# Mutational analysis of a nanobody designed against a coil-containing protein

The target is a 70-residue coil-containing protein. The site considered here is almost entirely helical and mixes basic side chains with aromatic, aliphatic, polar and a few acidic ones. The binder is a 121-residue nanobody (VHH) with three variable loops, CDR1 to CDR3.

Target sequence: MEILSEEVLKRLELAEICKIRKALNKFIARLRREFRKYQCNKVDEKYYKKHLWYSTVVDQHINHKLRHSA

Starting nanobody: QVQLVESGGGLVQAGGSLRLSCAASGFTITNSTVWWYRQAPGKEREWVAAILVRRGTTWYADSVKGRFTISRDNAKNTVYLQMNSLKPEDTAVYYCNVVDANLGSPEDEYWGQGTQVTVSA

Modelled complex:
Amino acid sequence: MEILSEEVLKRLELAEICKIRKALNKFIARLRREFRKYQCNKVDEKYYKKHLWYSTVVDQHINHKLRHSA
Amino acid sequence: QVQLVESGGGLVQAGGSLRLSCAASGFTITNSTVWWYRQAPGKEREWVAAILVRRGTTWYADSVKGRFTISRDNAKNTVYLQMNSLKPEDTAVYYCNVVDANLGSPEDEYWGQGTQVTVSA
Repeated sequence: MEILSEEVLKRLELAEICKIRKALNKFIARLRREFRKYQCNKVDEKYYKKHLWYSTVVDQHINHKLRHSA
Repeated sequence: QVQLVESGGGLVQAGGSLRLSCAASGFTITNSTVWWYRQAPGKEREWVAAILVRRGTTWYADSVKGRFTISRDNAKNTVYLQMNSLKPEDTAVYYCNVVDANLGSPEDEYWGQGTQVTVSA
């Protein structure tokens, strides 16, 4: 899945970031099922770990926009 | 200041047990994913176990499944790796790594000193 930079995320509207989070959560759930099934043999753990990290970045930007909606 | 400290390594005979700790300070580990890796001399670093701390969801490599258990203590901001039925092939330096936006991208490969585990025959 494409990983957007923090600069791009800052420029997006809240509704767009929420769509990204929804799509990212579905993608992570797929990666998690593969990781559990193949015990990292079929899924690069760095790739899975990168998307887990990206999910925390996306959540921070959503929370920032919710607090800073002026 | 954000810090991660591994501890609990040592020398143990085959069949023995050790508990490793990964203690976080400067941020709350509850929303993080914690990963344990190990590296034996002359070998590539390999993944051992992981936990989604908030949910308590765990994963294990085949080589340690059934022998190792990862757990958490949110009050102490710490994740543990309980290692039972240790074998000489578990001998390695063990590292924890945390996946959290506050710690930078995993691709930066920031690793602590780790903690040495030595299992004698």

All structures and binding outcomes are computed, and none has experimental support. Residues are numbered sequentially along each chain rather than by an antibody scheme, and mutations always refer to the binder. Each design is built on, and compared with, the current lead. At first this is the starting nanobody, which has no reliably modelled position on the target.

## Design 1: Ala101Thr

With Ala101Thr, the predicted association with the target seems to deteriorate. The mutation adds a branched, hydroxyl-bearing side chain to CDR3. Neither version docks convincingly, so contacts cannot explain the difference, and Ala101 stays.

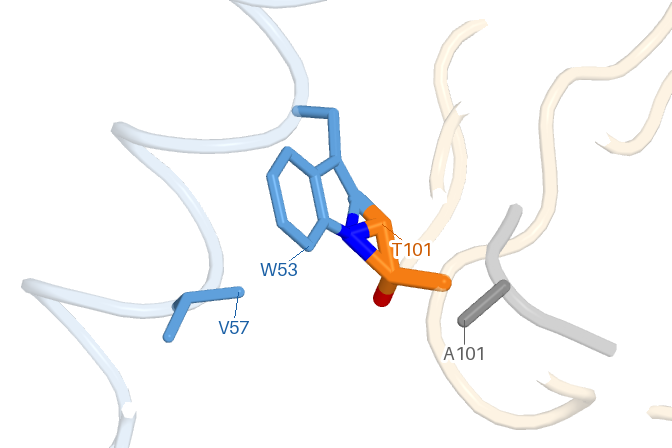
Ala101Thr near target Trp53 and Val57, with the earlier binder superposed; close-ups show old side chains in gray, new ones in orange and target residues in blue. Only one of the repeated predictions is pictured each time, with dashes for its possible hydrogen bonds; the text counts only contacts that most of the models share.

## Design 2: Pro106Val

Our model suggests that Pro106Val hinders recognition of the target. Removing proline may make CDR3 more flexible, but there is no dependable complex in which to check this. Pro106 is kept.

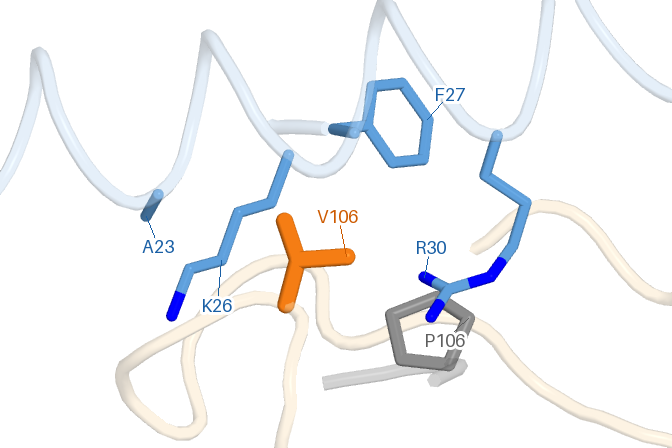
Pro106Val near target Ala23, Lys26, Phe27 and Arg30, with the earlier binder superposed.

## Design 3: Glu107Met and Glu109Asp

According to the structural model, Glu107Met with Glu109Asp decreases binding. One CDR3 acid is removed and another shortened. The binder's placement remains uncertain, leaving the decline unexplained, and the pair is dropped.

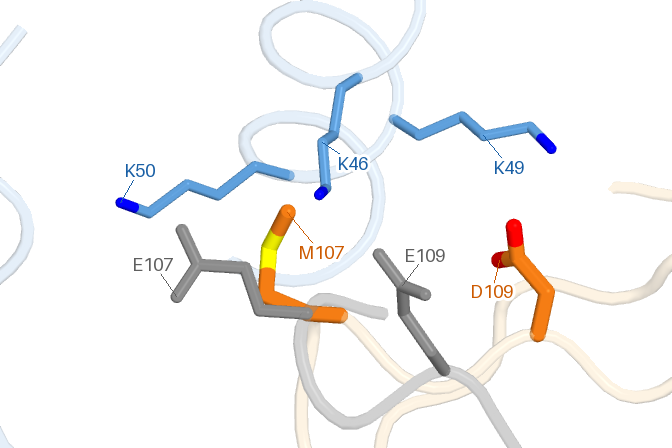
Glu107Met and Glu109Asp with target Lys46, Lys49 and Lys50.

## Design 4: Val99Ile and Ser105Arg

Provided Val99Ile and Ser105Arg are present, the binder's hold is expected to loosen. They add bulk and positive charge to CDR3 without producing a defined interface. Their effects cannot be separated, and the starting nanobody remains the current lead.

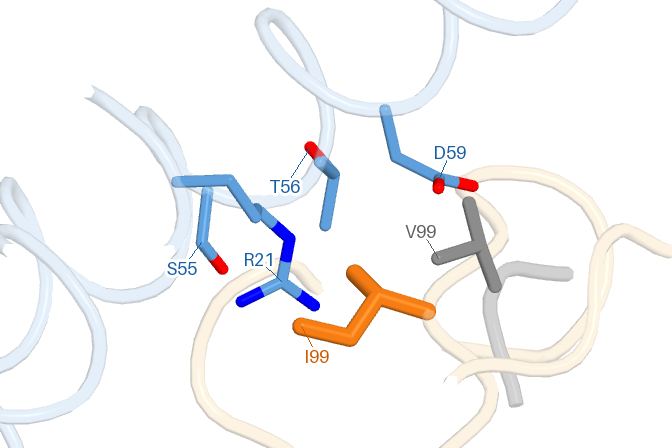
Val99Ile near target Arg21, Ser55, Thr56 and Asp59, with the earlier binder superposed.

## Design 5: Trp59Asp and Glu107Asp

After Trp59Asp and Glu107Asp, the binder is predicted to bind tighter. A well-defined complex appears, in which binder Asp59 in CDR2 lies against target Arg32, forms salt bridges with Arg32 and Arg36, and hydrogen-bonds to Tyr48. A carboxylate suits these arginines by offsetting their charge, which tryptophan cannot do.

Binder Asp107 makes no persistent contact here. That points toward Asp59, although the mutations arrive together. Both enter the current lead.

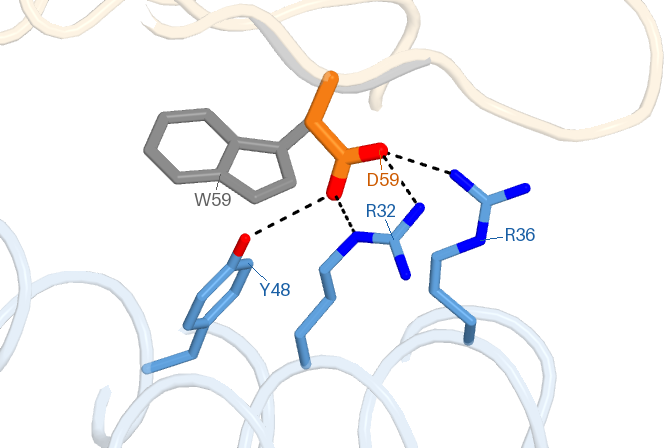
Trp59Asp with target Arg32, Arg36 and Tyr48, with the earlier binder superposed.

## Design 6: Asp59Tyr

With Asp59Tyr in place, predicted binding is weaker than for the current lead. A neutral ring cannot reproduce the salt bridges to target Arg32 and Arg36, and the binder no longer docks reliably. Since Asp107 is still present, this isolates a need for binder Asp59, which is retained.

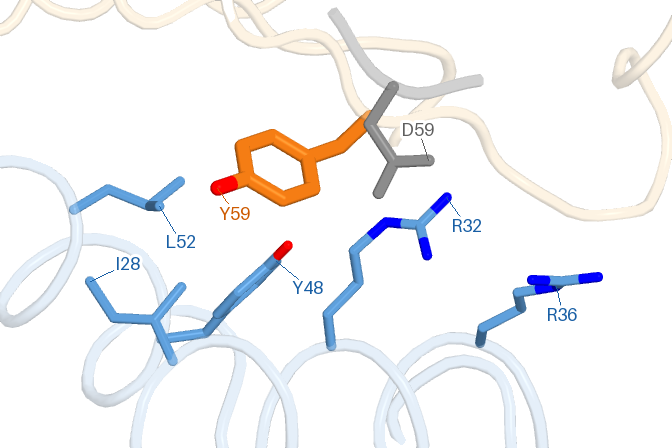
Asp59Tyr with target Ile28, Arg32, Arg36, Tyr48 and Leu52.

## Design 7: Asn31Pro

With Asn31Pro, the modelled association seems to hold. In CDR1, Asn31 rests on target Gln60, whereas proline only grazes Thr56 and Gln60. Binder Asp100 gains a backbone hydrogen bond to target Trp53, while binder Tyr60 loses one to target Arg36. These changes may roughly cancel, and the mutation is not adopted.

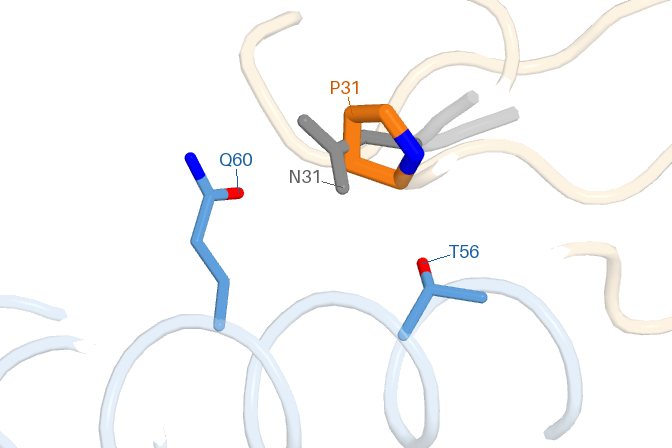
Asn31Pro with target Thr56 and Gln60.

## Design 8: Asn31Tyr

Our model suggests that Asn31Tyr enhances recognition of the target. Where asparagine meets only target Gln60, tyrosine lies across Asp59 and Gln60, hydrogen-bonds to Asn63 and makes a backbone hydrogen bond to Thr56. A long ring with a polar tip plausibly suits this stretch of polar helix.

Binder Trp47 also settles against target Arg36. The bond from binder Asp100 to target Trp53 appears too, but it accompanied proline without a net gain. This design becomes the current lead.

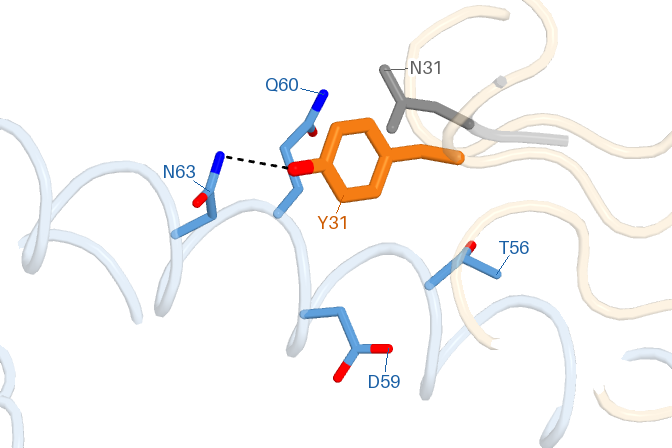
Asn31Tyr with target Thr56, Asp59, Gln60 and Asn63.

## Design 9: Asp59Ser and Asn102Met

According to the structural model, Asp59Ser with Asn102Met sharply decreases binding. Serine lacks the charge that pairs with target Arg32 and Arg36, and methionine replaces a CDR3 amide that hydrogen-bonds to target Gln60. No credible complex remains. The result fits a need for binder Asp59, though Asn102Met may contribute, and both mutations are discarded.

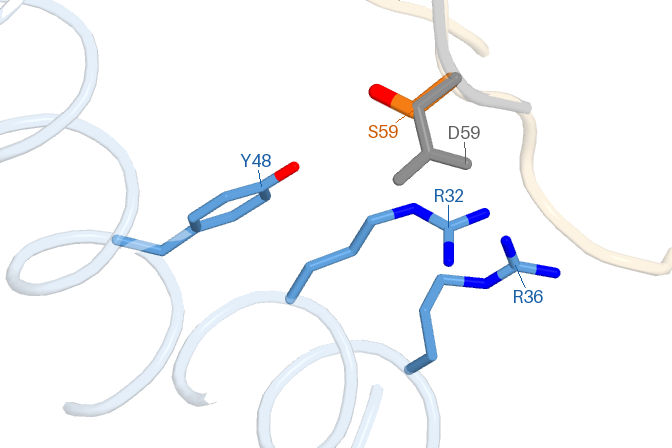
Asp59Ser with target Arg32, Arg36 and Tyr48, with the variant superposed on the earlier complex.

## Design 10: Ser32Ala and Ala101Asn

Provided Ser32Ala and Ala101Asn are present, the binder's hold is expected to loosen. Binder residue 32 only brushes target Thr56 in either form. Ala101 sits against target Thr56 and Val57, while the larger asparagine contacts Trp53 and Val57 and hydrogen-bonds to Gln60 and the Thr56 backbone.

Binder Arg54 gains a hydrogen bond to target Asn63, but binder Asn102 loses its bond to Gln60, and binder Trp47 leaves Arg36. The new bonds may therefore come at the expense of existing contacts. The pair is not kept.

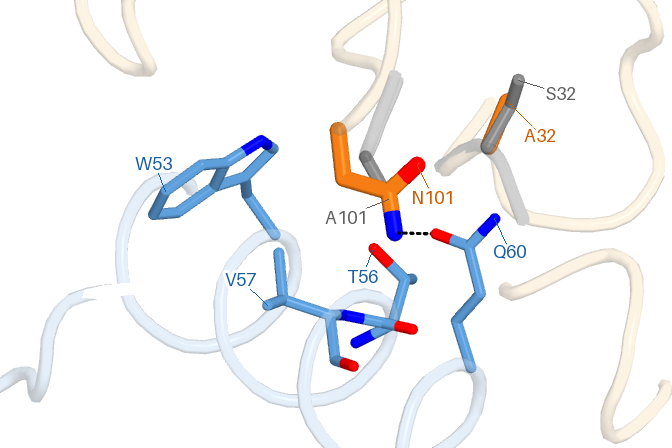
Ala101Asn and Ser32Ala with target Trp53, Thr56, Val57 and Gln60.

## Design 11: Ser32Tyr

After Ser32Tyr, the binder is predicted to bind more loosely. Despite its size, tyrosine touches target Thr56 as lightly as serine does. Neighboring Tyr31 loses its contacts with target Asp59 and Asn63, and binder Trp47 loses Arg36. The added bulk may unsettle CDR1, and Ser32 stays.

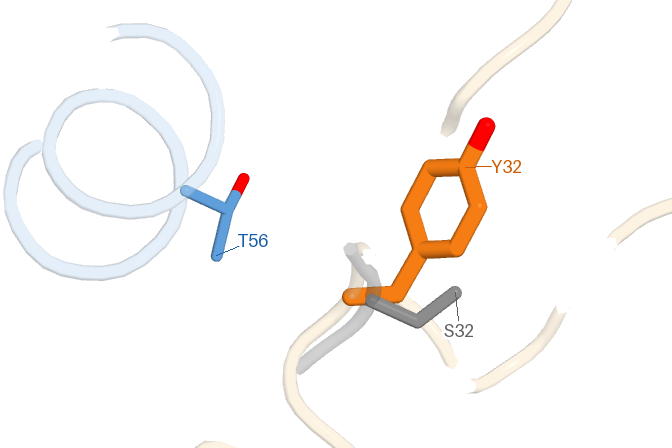
Ser32Tyr with target Thr56.

## Design 12: Leu52Ile and Asp59Tyr

With Leu52Ile and Asp59Tyr in place, predicted binding is far weaker than for the current lead. Binder Leu52 in CDR2 normally makes a hydrophobic contact with the target's own Leu52, and binder Asp59 pairs with target Arg32 and Arg36. The variant has no reliable placement. Asp59Tyr alone had that effect earlier, so little can be inferred about isoleucine. Neither mutation is kept.

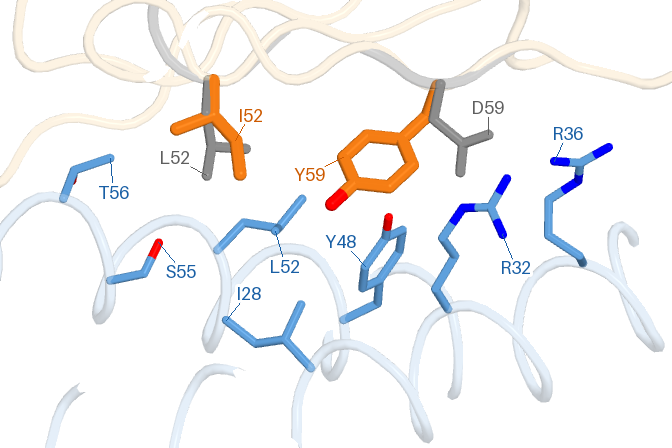
Asp59Tyr and Leu52Ile near target Arg32, Arg36, Tyr48 and Leu52, with the variant superposed on the earlier complex.

## Design 13: Tyr31Ile and Leu52Gln

With Tyr31Ile and Leu52Gln, the modelled association seems to deteriorate markedly. Isoleucine merely skims target Thr56 and Gln60, giving up the tyrosine's packing and hydrogen bonds. Glutamine still contacts target Leu52 and adds a hydrogen bond to Ser55, but it places a polar group beside a hydrophobic one. Binder Trp47 and Tyr60 also lose target Arg36. Either mutation could drive the decline, and both are dropped.

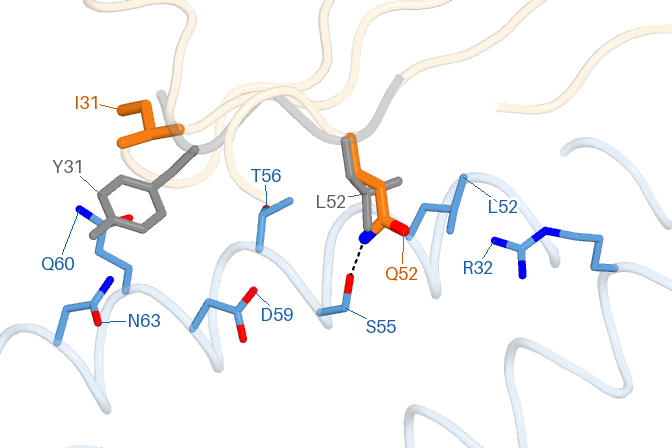
Tyr31Ile and Leu52Gln with target Leu52, Ser55, Thr56, Asp59, Gln60 and Asn63.

## Design 14: Arg55Leu and Pro106Val

Our model suggests that Arg55Leu with Pro106Val severely hinders recognition. In the current lead, binder Arg55 in CDR2 hydrogen-bonds to target Asn25 and forms a salt bridge with target Asp59, while binder Pro106 rests on target Lys50 and Trp53. Leucine can make neither polar interaction, and valine may alter the shape of CDR3. The complex becomes undefined, the individual effects are unresolved, and the pair is set aside.

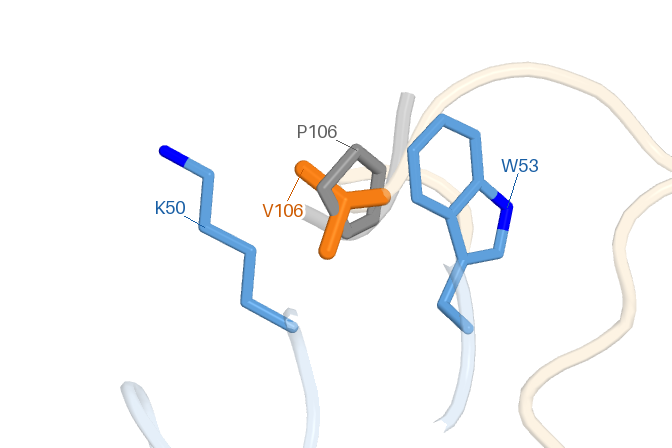
Pro106Val with target Lys50 and Trp53.

## Design 15: Tyr31Asp

According to the structural model, Tyr31Asp decreases binding. Aspartate contacts and hydrogen-bonds to target Gln60, but the tyrosine's links to Thr56, Asp59 and Asn63 are gone. Its shorter reach is a likely cause, and its charge may be unwelcome near target Asp59. Tyr31 is retained.

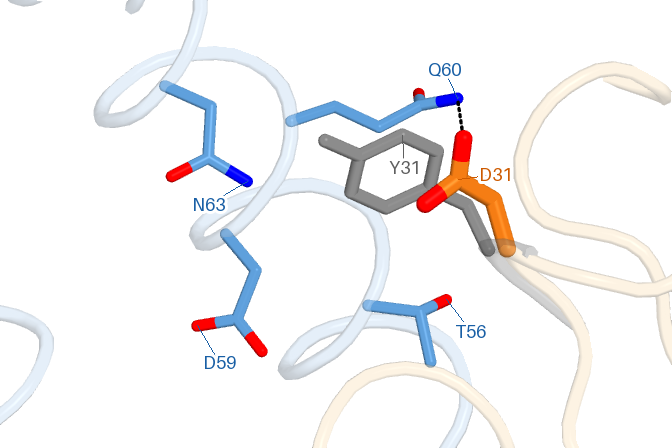
Tyr31Asp with target Thr56, Asp59, Gln60 and Asn63.

## Design 16: Arg55Tyr and Asn97Gln

Provided Arg55Tyr and Asn97Gln are present, the binder's grip is expected to stay about the same. Tyr55 forfeits the salt bridge to target Asp59, but keeps a hydrogen bond to Asn25 and packs against Asn25, Ile28 and Leu52. In CDR3, Gln97 preserves the hydrogen bond to target Lys49.

Binder Arg54 gains a bond to target Asn25 but approaches the like-charged Arg21. Binder Thr57 meets target Arg32, while binder Tyr31 loses much of its contact. Gains and losses appear to balance, and the current lead is unchanged.

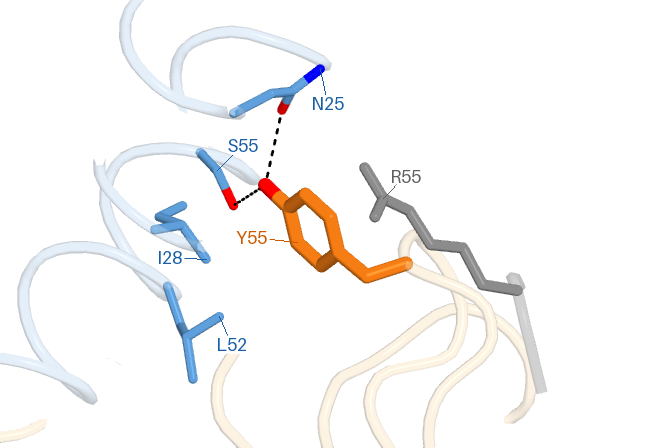
Arg55Tyr with target Asn25, Ile28, Leu52 and Ser55, with the earlier binder superposed.

## Design 17: Val99Leu

After Val99Leu, the binder is predicted to bind tighter. Both side chains pack from CDR3 against target Lys49 and Trp53, and binder Arg54 gains a hydrogen bond to target Asn63. The longer leucine may fit better against the lysine's aliphatic stem and the indole ring, although the unchanged partners do not establish this. Leu99 joins the current lead.

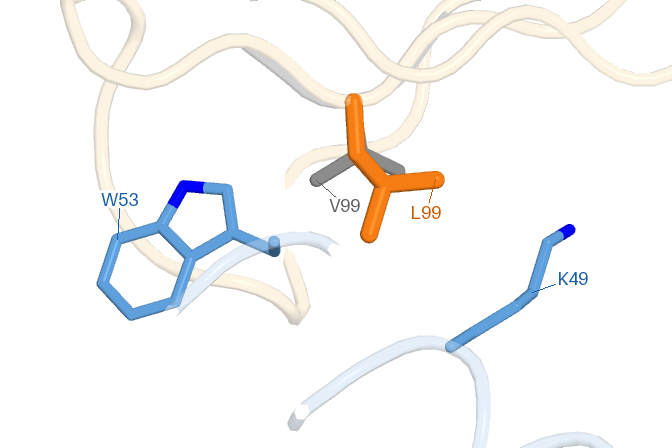
Val99Leu with target Lys49 and Trp53.

## Design 18: Thr33Leu and Arg54Phe

With Thr33Leu and Arg54Phe in place, predicted binding is stronger than for the current lead. In CDR1, Thr33 contacts target Leu52, and leucine extends that packing to Lys49. In CDR2, phenylalanine trades the arginine's hydrogen bond to target Asn63 for packing against Asp59 and Asn63. Binder Trp35 also gains contact with target Glu45. Broader surface coverage is a plausible explanation, but neither mutation is tested alone. Both are kept.

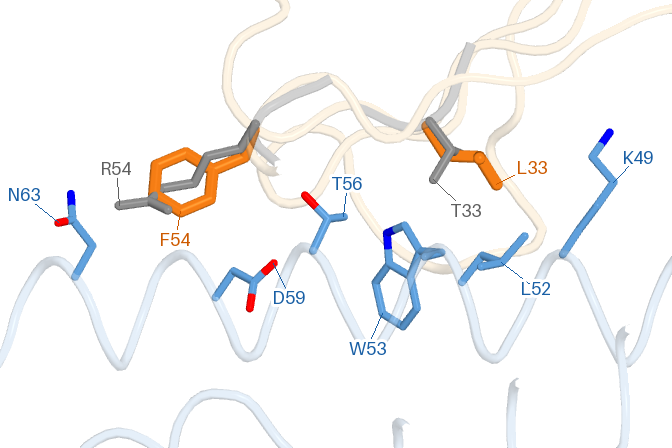
Thr33Leu and Arg54Phe with target Lys49, Leu52, Trp53, Thr56, Asp59 and Asn63.

## The resulting nanobody

Design 18 is the best overall, combining Asn31Tyr, Thr33Leu, Arg54Phe, Trp59Asp, Val99Leu and Glu107Asp. Its interface is modelled with confidence, and its predicted binding is far better than that of the starting nanobody.

Final sequence: QVQLVESGGGLVQAGGSLRLSCAASGFTITYSLVWWYRQAPGKEREWVAAILVFRGTTDYADSVKGRFTISRDNAKNTVYLQMNSLKPEDTAVYYCNVLDANLGSPDDEYWGQGTQVTVSA

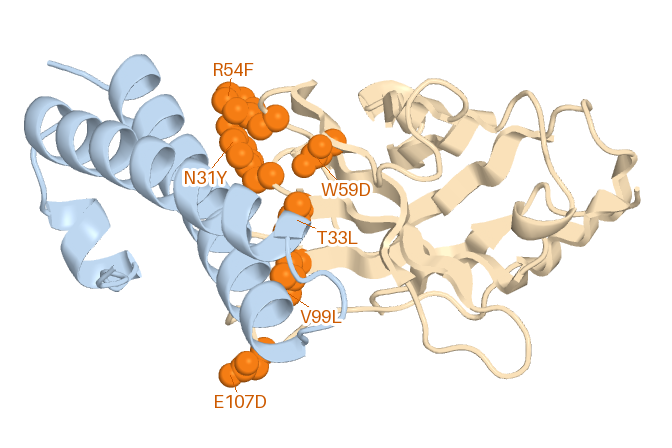
The final complex, with the target in pale blue, the binder in pale orange and side chains that differ from the start as orange spheres.

## What the target wants from a binder

The predictions most clearly favor aspartate at binder position 59, facing target Arg32 and Arg36. Every design with tryptophan, tyrosine or serine there lacks a reliable complex. In the final model, binder Asp62, Asp107 and Glu109 extend this charge pairing to target Arg36, Lys46 and Lys49, respectively.

Around target Lys49, Leu52 and Trp53, the predictions favor hydrophobic packing, supplied by binder Leu33, Trp35, Leu52, Leu99 and Pro106. Binder framework residues add support, with Tyr37 hydrogen-bonding to target Glu45 and Lys49, and Trp47 resting on target Phe35 and Arg36.

Along target Thr56 to Asn63, they favor tyrosine at binder position 31, accompanied by Phe54, a small Ala101 and the hydrogen-bonding amide of Asn102. Binder position 55 accommodates arginine or, alongside Asn97Gln, tyrosine, both of which hydrogen-bond to target Asn25.

The predictions argue against removing the acid at binder position 59, shortening Tyr31, placing a bulky ring at position 32, or adding hydrogen bonds that displace established contacts.